Mutations in a helical minibinder against an acyl carrier protein

A leucine, hydrophobic amid largely acidic neighbours, is the most distinctive residue of this site on an acyl carrier protein from Sporadotrichida. The structures and all effects on binding described here come from structure prediction, not experiment.

Target: MVRHDGEYYADPMNVSERFIRLVALHDNVKDPSAVTLKSSFDQLHLNSLDISEILLAAEREFDLEISDDDCESFHSVNDVVEFLVRNFHTK

Starting 93-residue binder: KIKKLIEMVNKLKAFVDALSKDDDIGPDEADEIKEAKQFIKVIVKVIEKMLKEADDDDDDDDEDEKKKLKALKKALRKIYKELLRLLEKIKSR

Here is the predicted structure of the unmutated complex.
Amino acid sequence: MVRHDGEYYADPMNVSERFIRLVALHDNVKDPSAVTLKSSFDQLHLNSLDISEILLAAEREFDLEISDDDCESFHSVNDVVEFLVRNFHTK
Amino acid sequence: KIKKLIEMVNKLKAFVDALSKDDDIGPDEADEIKEAKQFIKVIVKVIEKMLKEADDDDDDDDEDEKKKLKALKKALRKIYKELLRLLEKIKSR
């Protein structure tokens, strides 16, 4: 869902929707509609390699760098969204 | 068993390090990278199965083995990410 107010980079809901889309579009996600903020990568049957592919796509989408240490800290969709909201504004 | 996994990870690391230093990588290297990606997927599945089996065992020695397996999986993830970046570099040419 896209917000009407156009606060594109500061809006946590917009960040959530964009990242959820990246996860849902990943080849190994069988049910794109099941992807929510509460989804863990384990629940989605995504291994560490799948997560690495998704996070590389997120770096491109949000024009930011995600360190290897940060990548290791992410267990759920929400974990990544929180990181993106904190870091996307610095551009 | 873990020794064999360590050897495979070390070979993969040497492979990616060599490609990272090579300024002239092209389609032949892209094919090699795709093969390495598939090999990593297989190894990670083996490690994940070994970690699940170690969790089902009450043996205290399993904690050191689990540490080594987790370190190997972390190393493989880093190698996998670098292989993806190298493929992007080749495609962008």

The binder's second helix rests Ile40, Lys41 and Val44 on that leucine, target Leu49. Its third helix lays Tyr80 and Leu84 across target Leu49, Glu53 and Leu56, with salt bridges nearby. All mutations are in the binder, and each design is made from and compared with the running best, initially this sequence.

Design 1 is D23P+E48L+R77M+K81M. Loop residue Asp23 has no steady contact, Glu48 grazes target Asn47, Arg77 lies against target Cys71, and Lys81 pairs with target Asp68. The modelled interaction gets weaker, with no reliable pose, and the set is dropped. Removing two positive charges beside an acidic patch may be responsible.

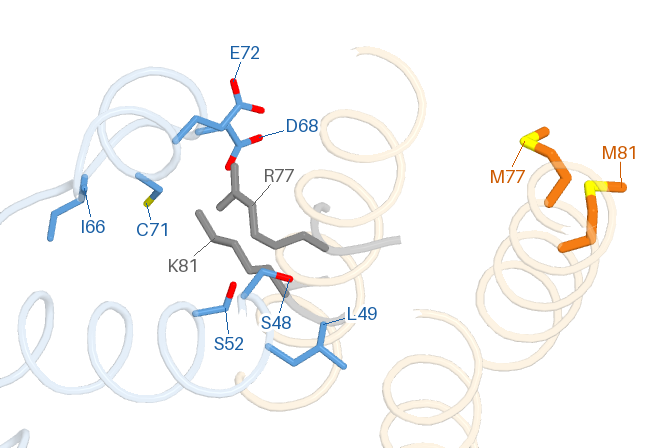
R77M and K81M overlaid on the earlier pose near target Asp68 and Cys71, with old side chains gray, new ones orange and target residues blue. Dashes in these pictures mark polar contacts in a single prediction; a bond that most other predictions lack is treated as absent in the text.

Design 2 is D22K+K41Y+K81M+E88D. Asp22 makes no lasting contact, while Lys41, Lys81 and Glu88 meet target Leu49, Asp68 and Arg60, respectively. The modelled interaction strengthens, making this the running best. Tyr41 hydrogen-bonds to target Asn28, Asn47 and Asp50 while covering Leu49, which binder Ile40 leaves. Met81 settles on target Leu56, and Asp88 keeps the salt bridge. A ring with a polar tip plausibly suits a leucine bordered by polar groups, though no mutation is tested alone.

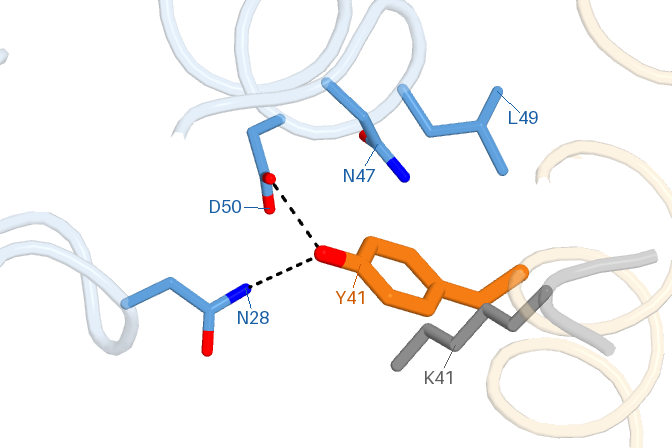
K41Y with target Asn28, Asn47, Leu49 and Asp50.

Design 3, K37L+K74S, replaces a lysine paired with target Glu53 and another that brushes target Asp69 and Glu72. The modelled interaction gets stronger, and both mutations are kept. Leu37 has no steady partner, but Ser74 hydrogen-bonds to target Glu72. Binder Arg77 gains packing on target Ser48 and Glu72, and Arg85 bridges to target Glu59, although binder Glu48 loses its hydrogen bond to target Ser48. The small serine may let the third helix seat better.

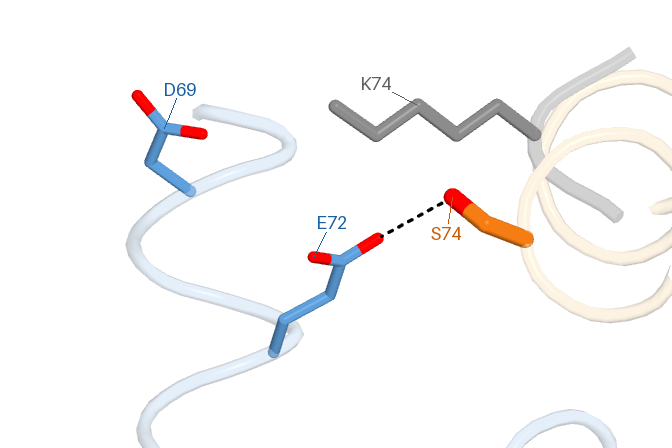
K74S with target Asp69 and Glu72.

Design 4, Y41F+Y80G, alters two tyrosines on target Leu49, the first hydrogen-bonded to target Asn28 and Asp50, the second to Glu53. The modelled interaction becomes far weaker and the pose uncertain, so design 3 stays. Phenylalanine lacks the hydroxyl, while glycine removes a whole ring and tends to destabilize helices; either could matter.

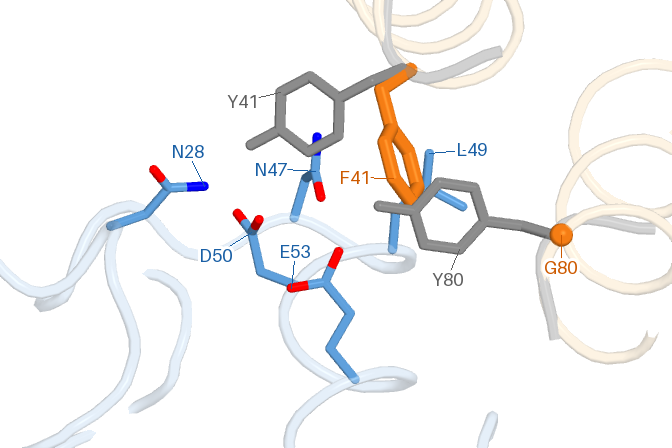
Y41F and Y80G overlaid on the earlier pose near target Asn28, Leu49, Asp50 and Glu53.

Design 5 is E48L+S74D+K78D+D88N. Glu48 skims target Asn47 and Ser48, and the others contact target Glu72, Asp68 and Arg60, respectively. A much weaker modelled interaction, lacking a dependable pose, rules it out. The new aspartates would face target carboxylates, making repulsion a likely cause.

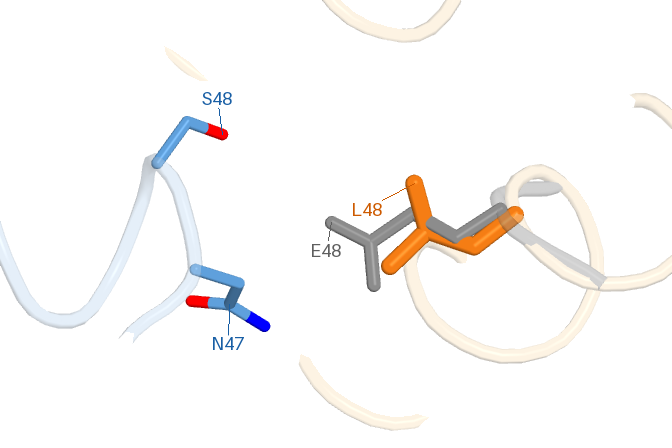
E48L overlaid on the earlier pose beside target Asn47 and Ser48.

Design 6 is Y41R+R77Q+M81I+R85E. Tyr41 sits at target Asp50, Met81 on target Ser52 and Leu56, and Arg85 at target Glu59. Arg77 bridges target Asp68 and Glu72 and hydrogen-bonds to Ser52. The modelled interaction weakens sharply, and the design is discarded. No pose is trustworthy, but losing both arginines' salt bridges probably contributes.

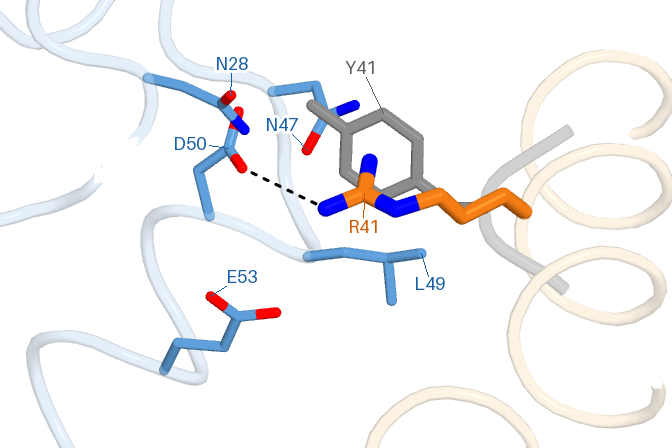
Y41R with target Asn28, Asn47, Leu49 and Asp50.

Design 7, K1S+S74K+R77P+D88V, changes the noncontacting Lys1, the Ser74 and Arg77 that share target Glu72, and the Asp88 paired with target Arg60. The modelled interaction is weaker, so design 3 stands. Lys74 leans on target Glu72, Pro77 on Ser48 and Leu49, and Val88 on Leu56 and Arg60. This packing apparently cannot replace the lost polar contacts, and proline may strain the helix.

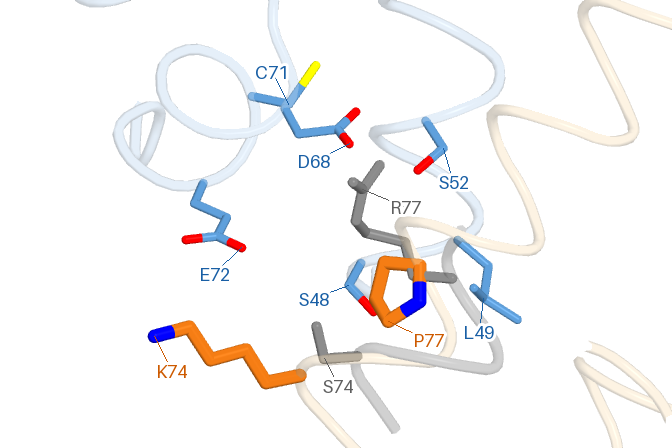
R77P and S74K with target Ser48, Leu49, Asp68 and Glu72.

Design 8 is K45R+L84I+R85Y+D88N. Lys45 grazes target Asn47, Leu84 covers target Glu53 and Leu56, and Arg85 and Asp88 pair with target Glu59 and Arg60. Here the modelled interaction gets far weaker, and nothing is kept. Arg45 and Tyr85 find no steady partner, and Ile84 and Asn88 only brush target Glu53 and Arg60, suggesting that this end of the third helix loses its grip.

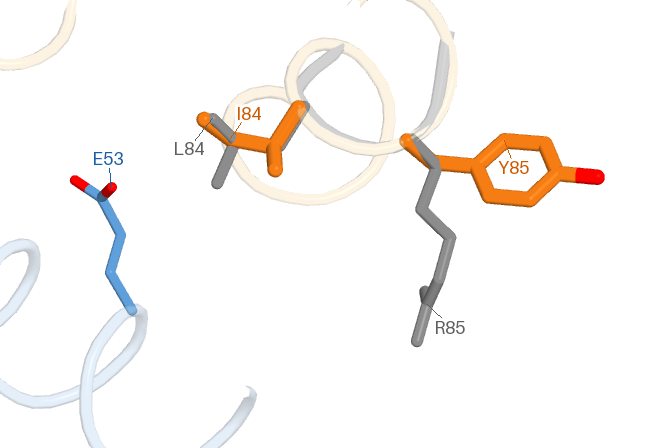
R85Y and L84I near target Glu53, with the old binder overlaid on the new pose.

Design 9, E48K+S74A+R77E+R85E, changes Glu48, at the edge of target Asn47, and the residues holding target Asp68, Glu72 and Glu59. It is rejected with a far weaker modelled interaction and no credible pose. Both new glutamates would put negative charge against acids.

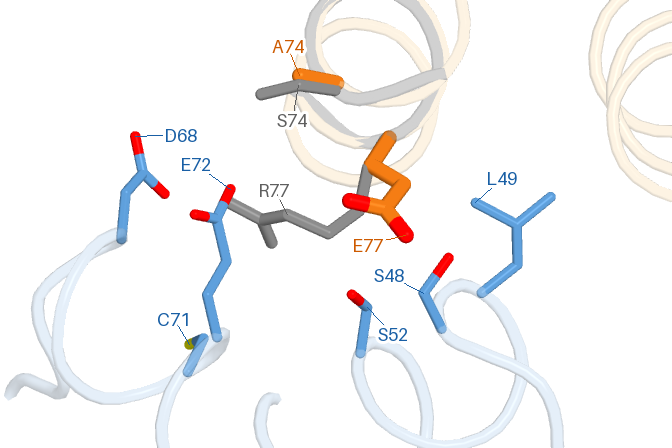
R77E and S74A overlaid on the earlier pose near target Ser52, Asp68 and Glu72.

Design 10 is V44Q+K73E+R77K+R85Q. Val44 rests on target Leu49, Lys73 skims target Ser48, and the arginines hold their acidic partners. The modelled interaction again weakens greatly, the pose is unresolved, and design 3 remains. Lysine keeps the charge at 77 but offers fewer hydrogen bonds; the accompanying loss of positive charge could equally be the cause.

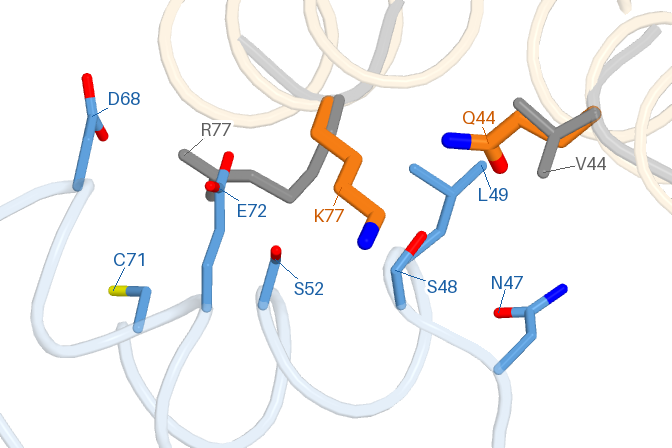
R77K and V44Q overlaid on the earlier pose near target Leu49, Asp68 and Glu72.

Design 11, Y41N+S74Y+M81L+R85K, replaces the residues at target Asp50, Glu72, Leu56 and Glu59, respectively. With a much weaker modelled interaction and no secure pose, it is set aside. Asparagine may be too short to span the tyrosine's partners, and a ring at 74 may crowd the interface.

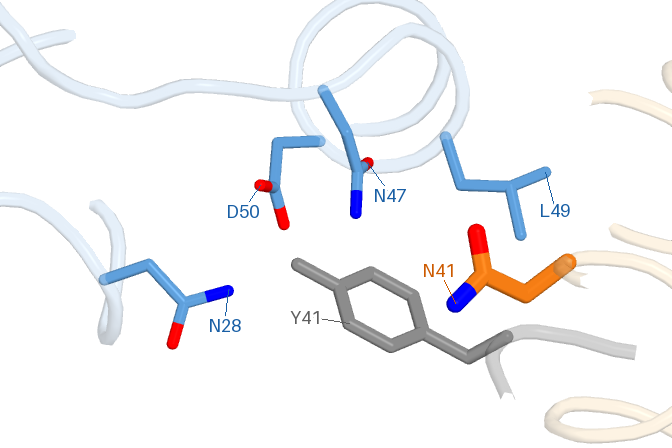
Y41N with target Asn28, Asn47, Leu49 and Asp50.

Design 12 is Y41D+L84I+R85F+D88E, at positions touching target Asp50, Leu56, Glu59 and Arg60, respectively. The modelled interaction gets far weaker, leaving the pose doubtful and the running best unchanged. Asp41 could repel target Asp50, and Phe85 cannot form a salt bridge.

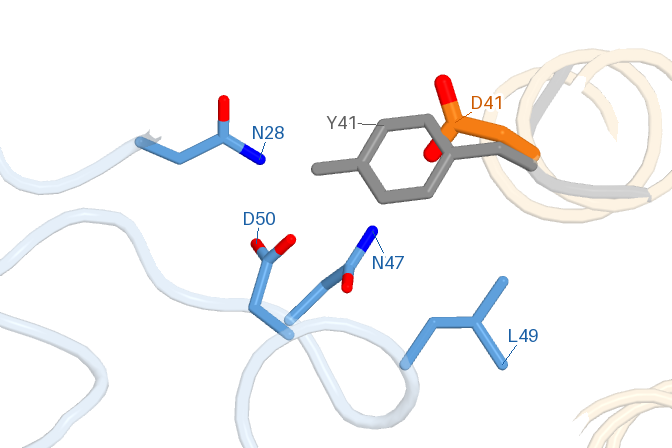
Y41D overlaid on the earlier pose near target Asn28, Leu49 and Asp50.

Design 13, E48W+D88S, changes a glutamate skimming target Asn47 and Ser48 and the aspartate paired with target Arg60. It too is dropped, its modelled interaction much weaker and its placement unreliable. Tryptophan may be too bulky here, or serine too small to cover the target arginine.

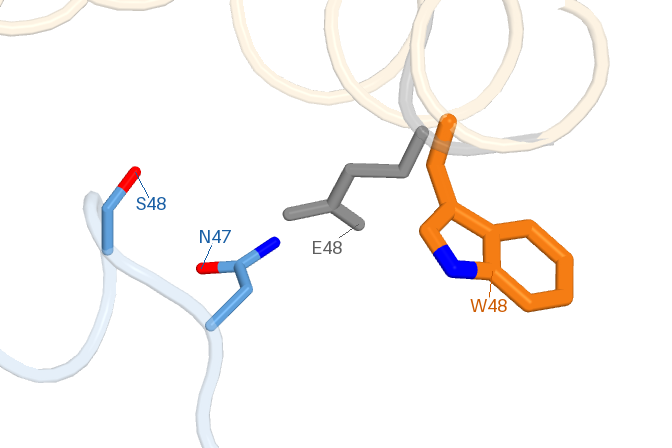
E48W overlaid on the earlier pose beside target Asn47 and Ser48.

Design 14 is K78R+D88V. Lys78 lies against target Asp68, and Asp88 pairs with target Arg60. The modelled interaction gets far stronger, giving a new running best. Arg78 keeps that packing and adds salt bridges to target Asp69 and Glu72, probably because its broad guanidinium can engage neighbouring acids. Val88 rests on target Arg60, so a salt bridge there seems dispensable, and binder Met81 reaches target Leu55. The two mutations share the credit.

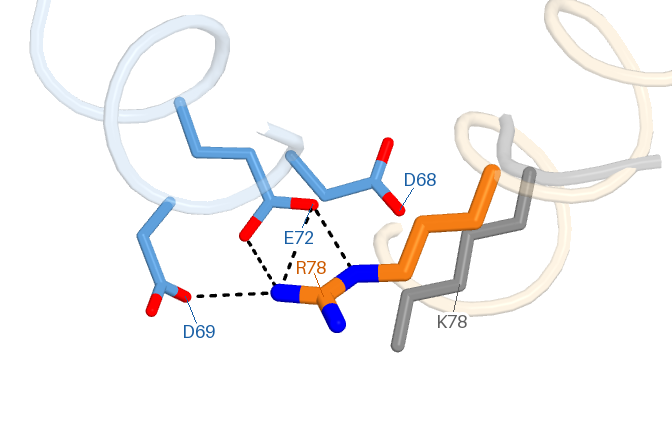
K78R with target Asp68, Asp69 and Glu72.

Design 15 is V44N+K52A+D64R+R93Q. Only Val44 has a steady contact, with target Leu49. A stronger modelled interaction makes this the running best. Asn44 stays on that leucine, the other three remain without partners, and binder Tyr41 regains a hydrogen bond to target Asn47. These small changes do not clearly explain the gain.

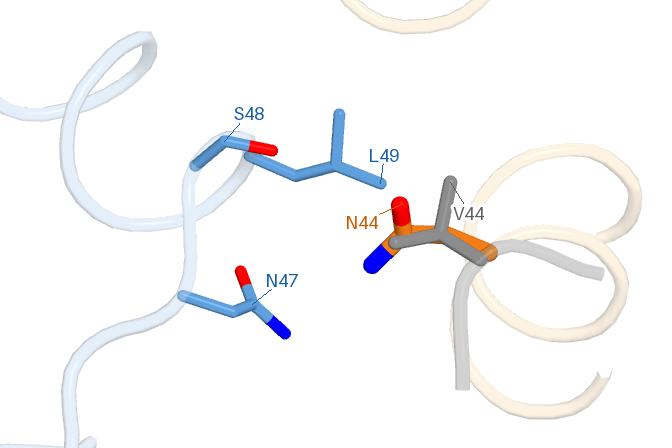
V44N with target Asn47, Ser48 and Leu49.

Design 16 is L76M+R78I+R85M+V88I. Leu76 grazes target Leu49, Arg78 bridges target Asp69 and Glu72, Arg85 holds target Glu59 and the Ile66 backbone, and Val88 lies on target Arg60. The modelled interaction weakens greatly, no firm pose emerges, and design 15 stays. Hydrophobic replacements for the arginines would leave target acids unpaired.

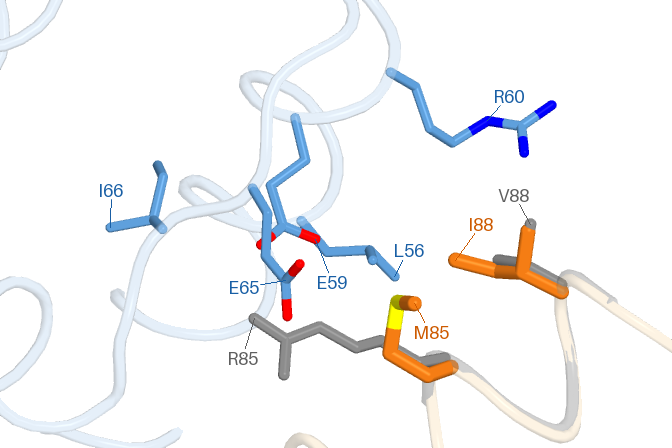
V88I and R85M overlaid on the earlier pose near target Glu59, Arg60 and Ile66.

Design 17, N44T+R78K, changes the asparagine on target Leu49 and the arginine among target Asp68, Asp69 and Glu72. The modelled interaction is far weaker, and neither mutation is kept. Thr44 and Lys78 retain the packing, but the salt bridges at 78 vanish, as does binder Tyr41's hydrogen bond to target Asn47. Together with design 14, this suggests that positive charge alone does not match arginine here.

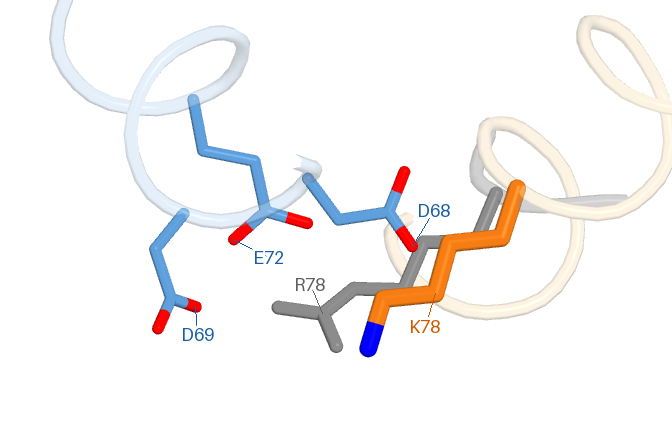
R78K with target Asp68, Asp69 and Glu72.

Design 15 is the overall best, with a confidently predicted interface and a modelled interaction far stronger than at the start.

Its sequence: KIKKLIEMVNKLKAFVDALSKKDDIGPDEADEIKEALQFIYVINKVIEKMLAEADDDDDDDDEREKKKLKALKSALRRIYMELLRLLVKIKSQ

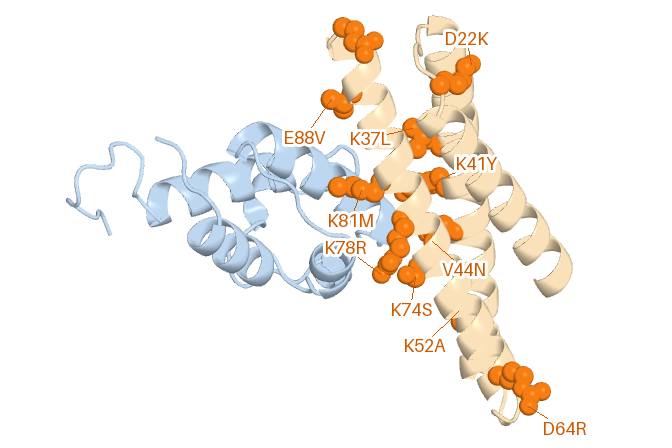
The final complex, with the target pale blue, the binder pale orange and side chains that differ from the start as orange spheres.

The predictions favor a binder that covers the target's leucines and pairs with the surrounding acids. Around target Leu49, they favor tyrosines at binder positions 41 and 80, which combine packing with hydrogen bonds, and asparagine at 44. Met81 and Leu84 cover target Leu56, and a compact valine at 88 suits target Arg60. Arginines at 77 and 78, beside a small hydrogen-bonding serine at 74, engage target Asp68, Asp69 and Glu72, while arginine at 85 holds target Glu59. The predictions disfavor acids facing these carboxylates, replacement of the tyrosines or arginines (even with similar residues), and glycine or proline in the third helix. Because mutations always come in groups, each single-position preference remains an inference.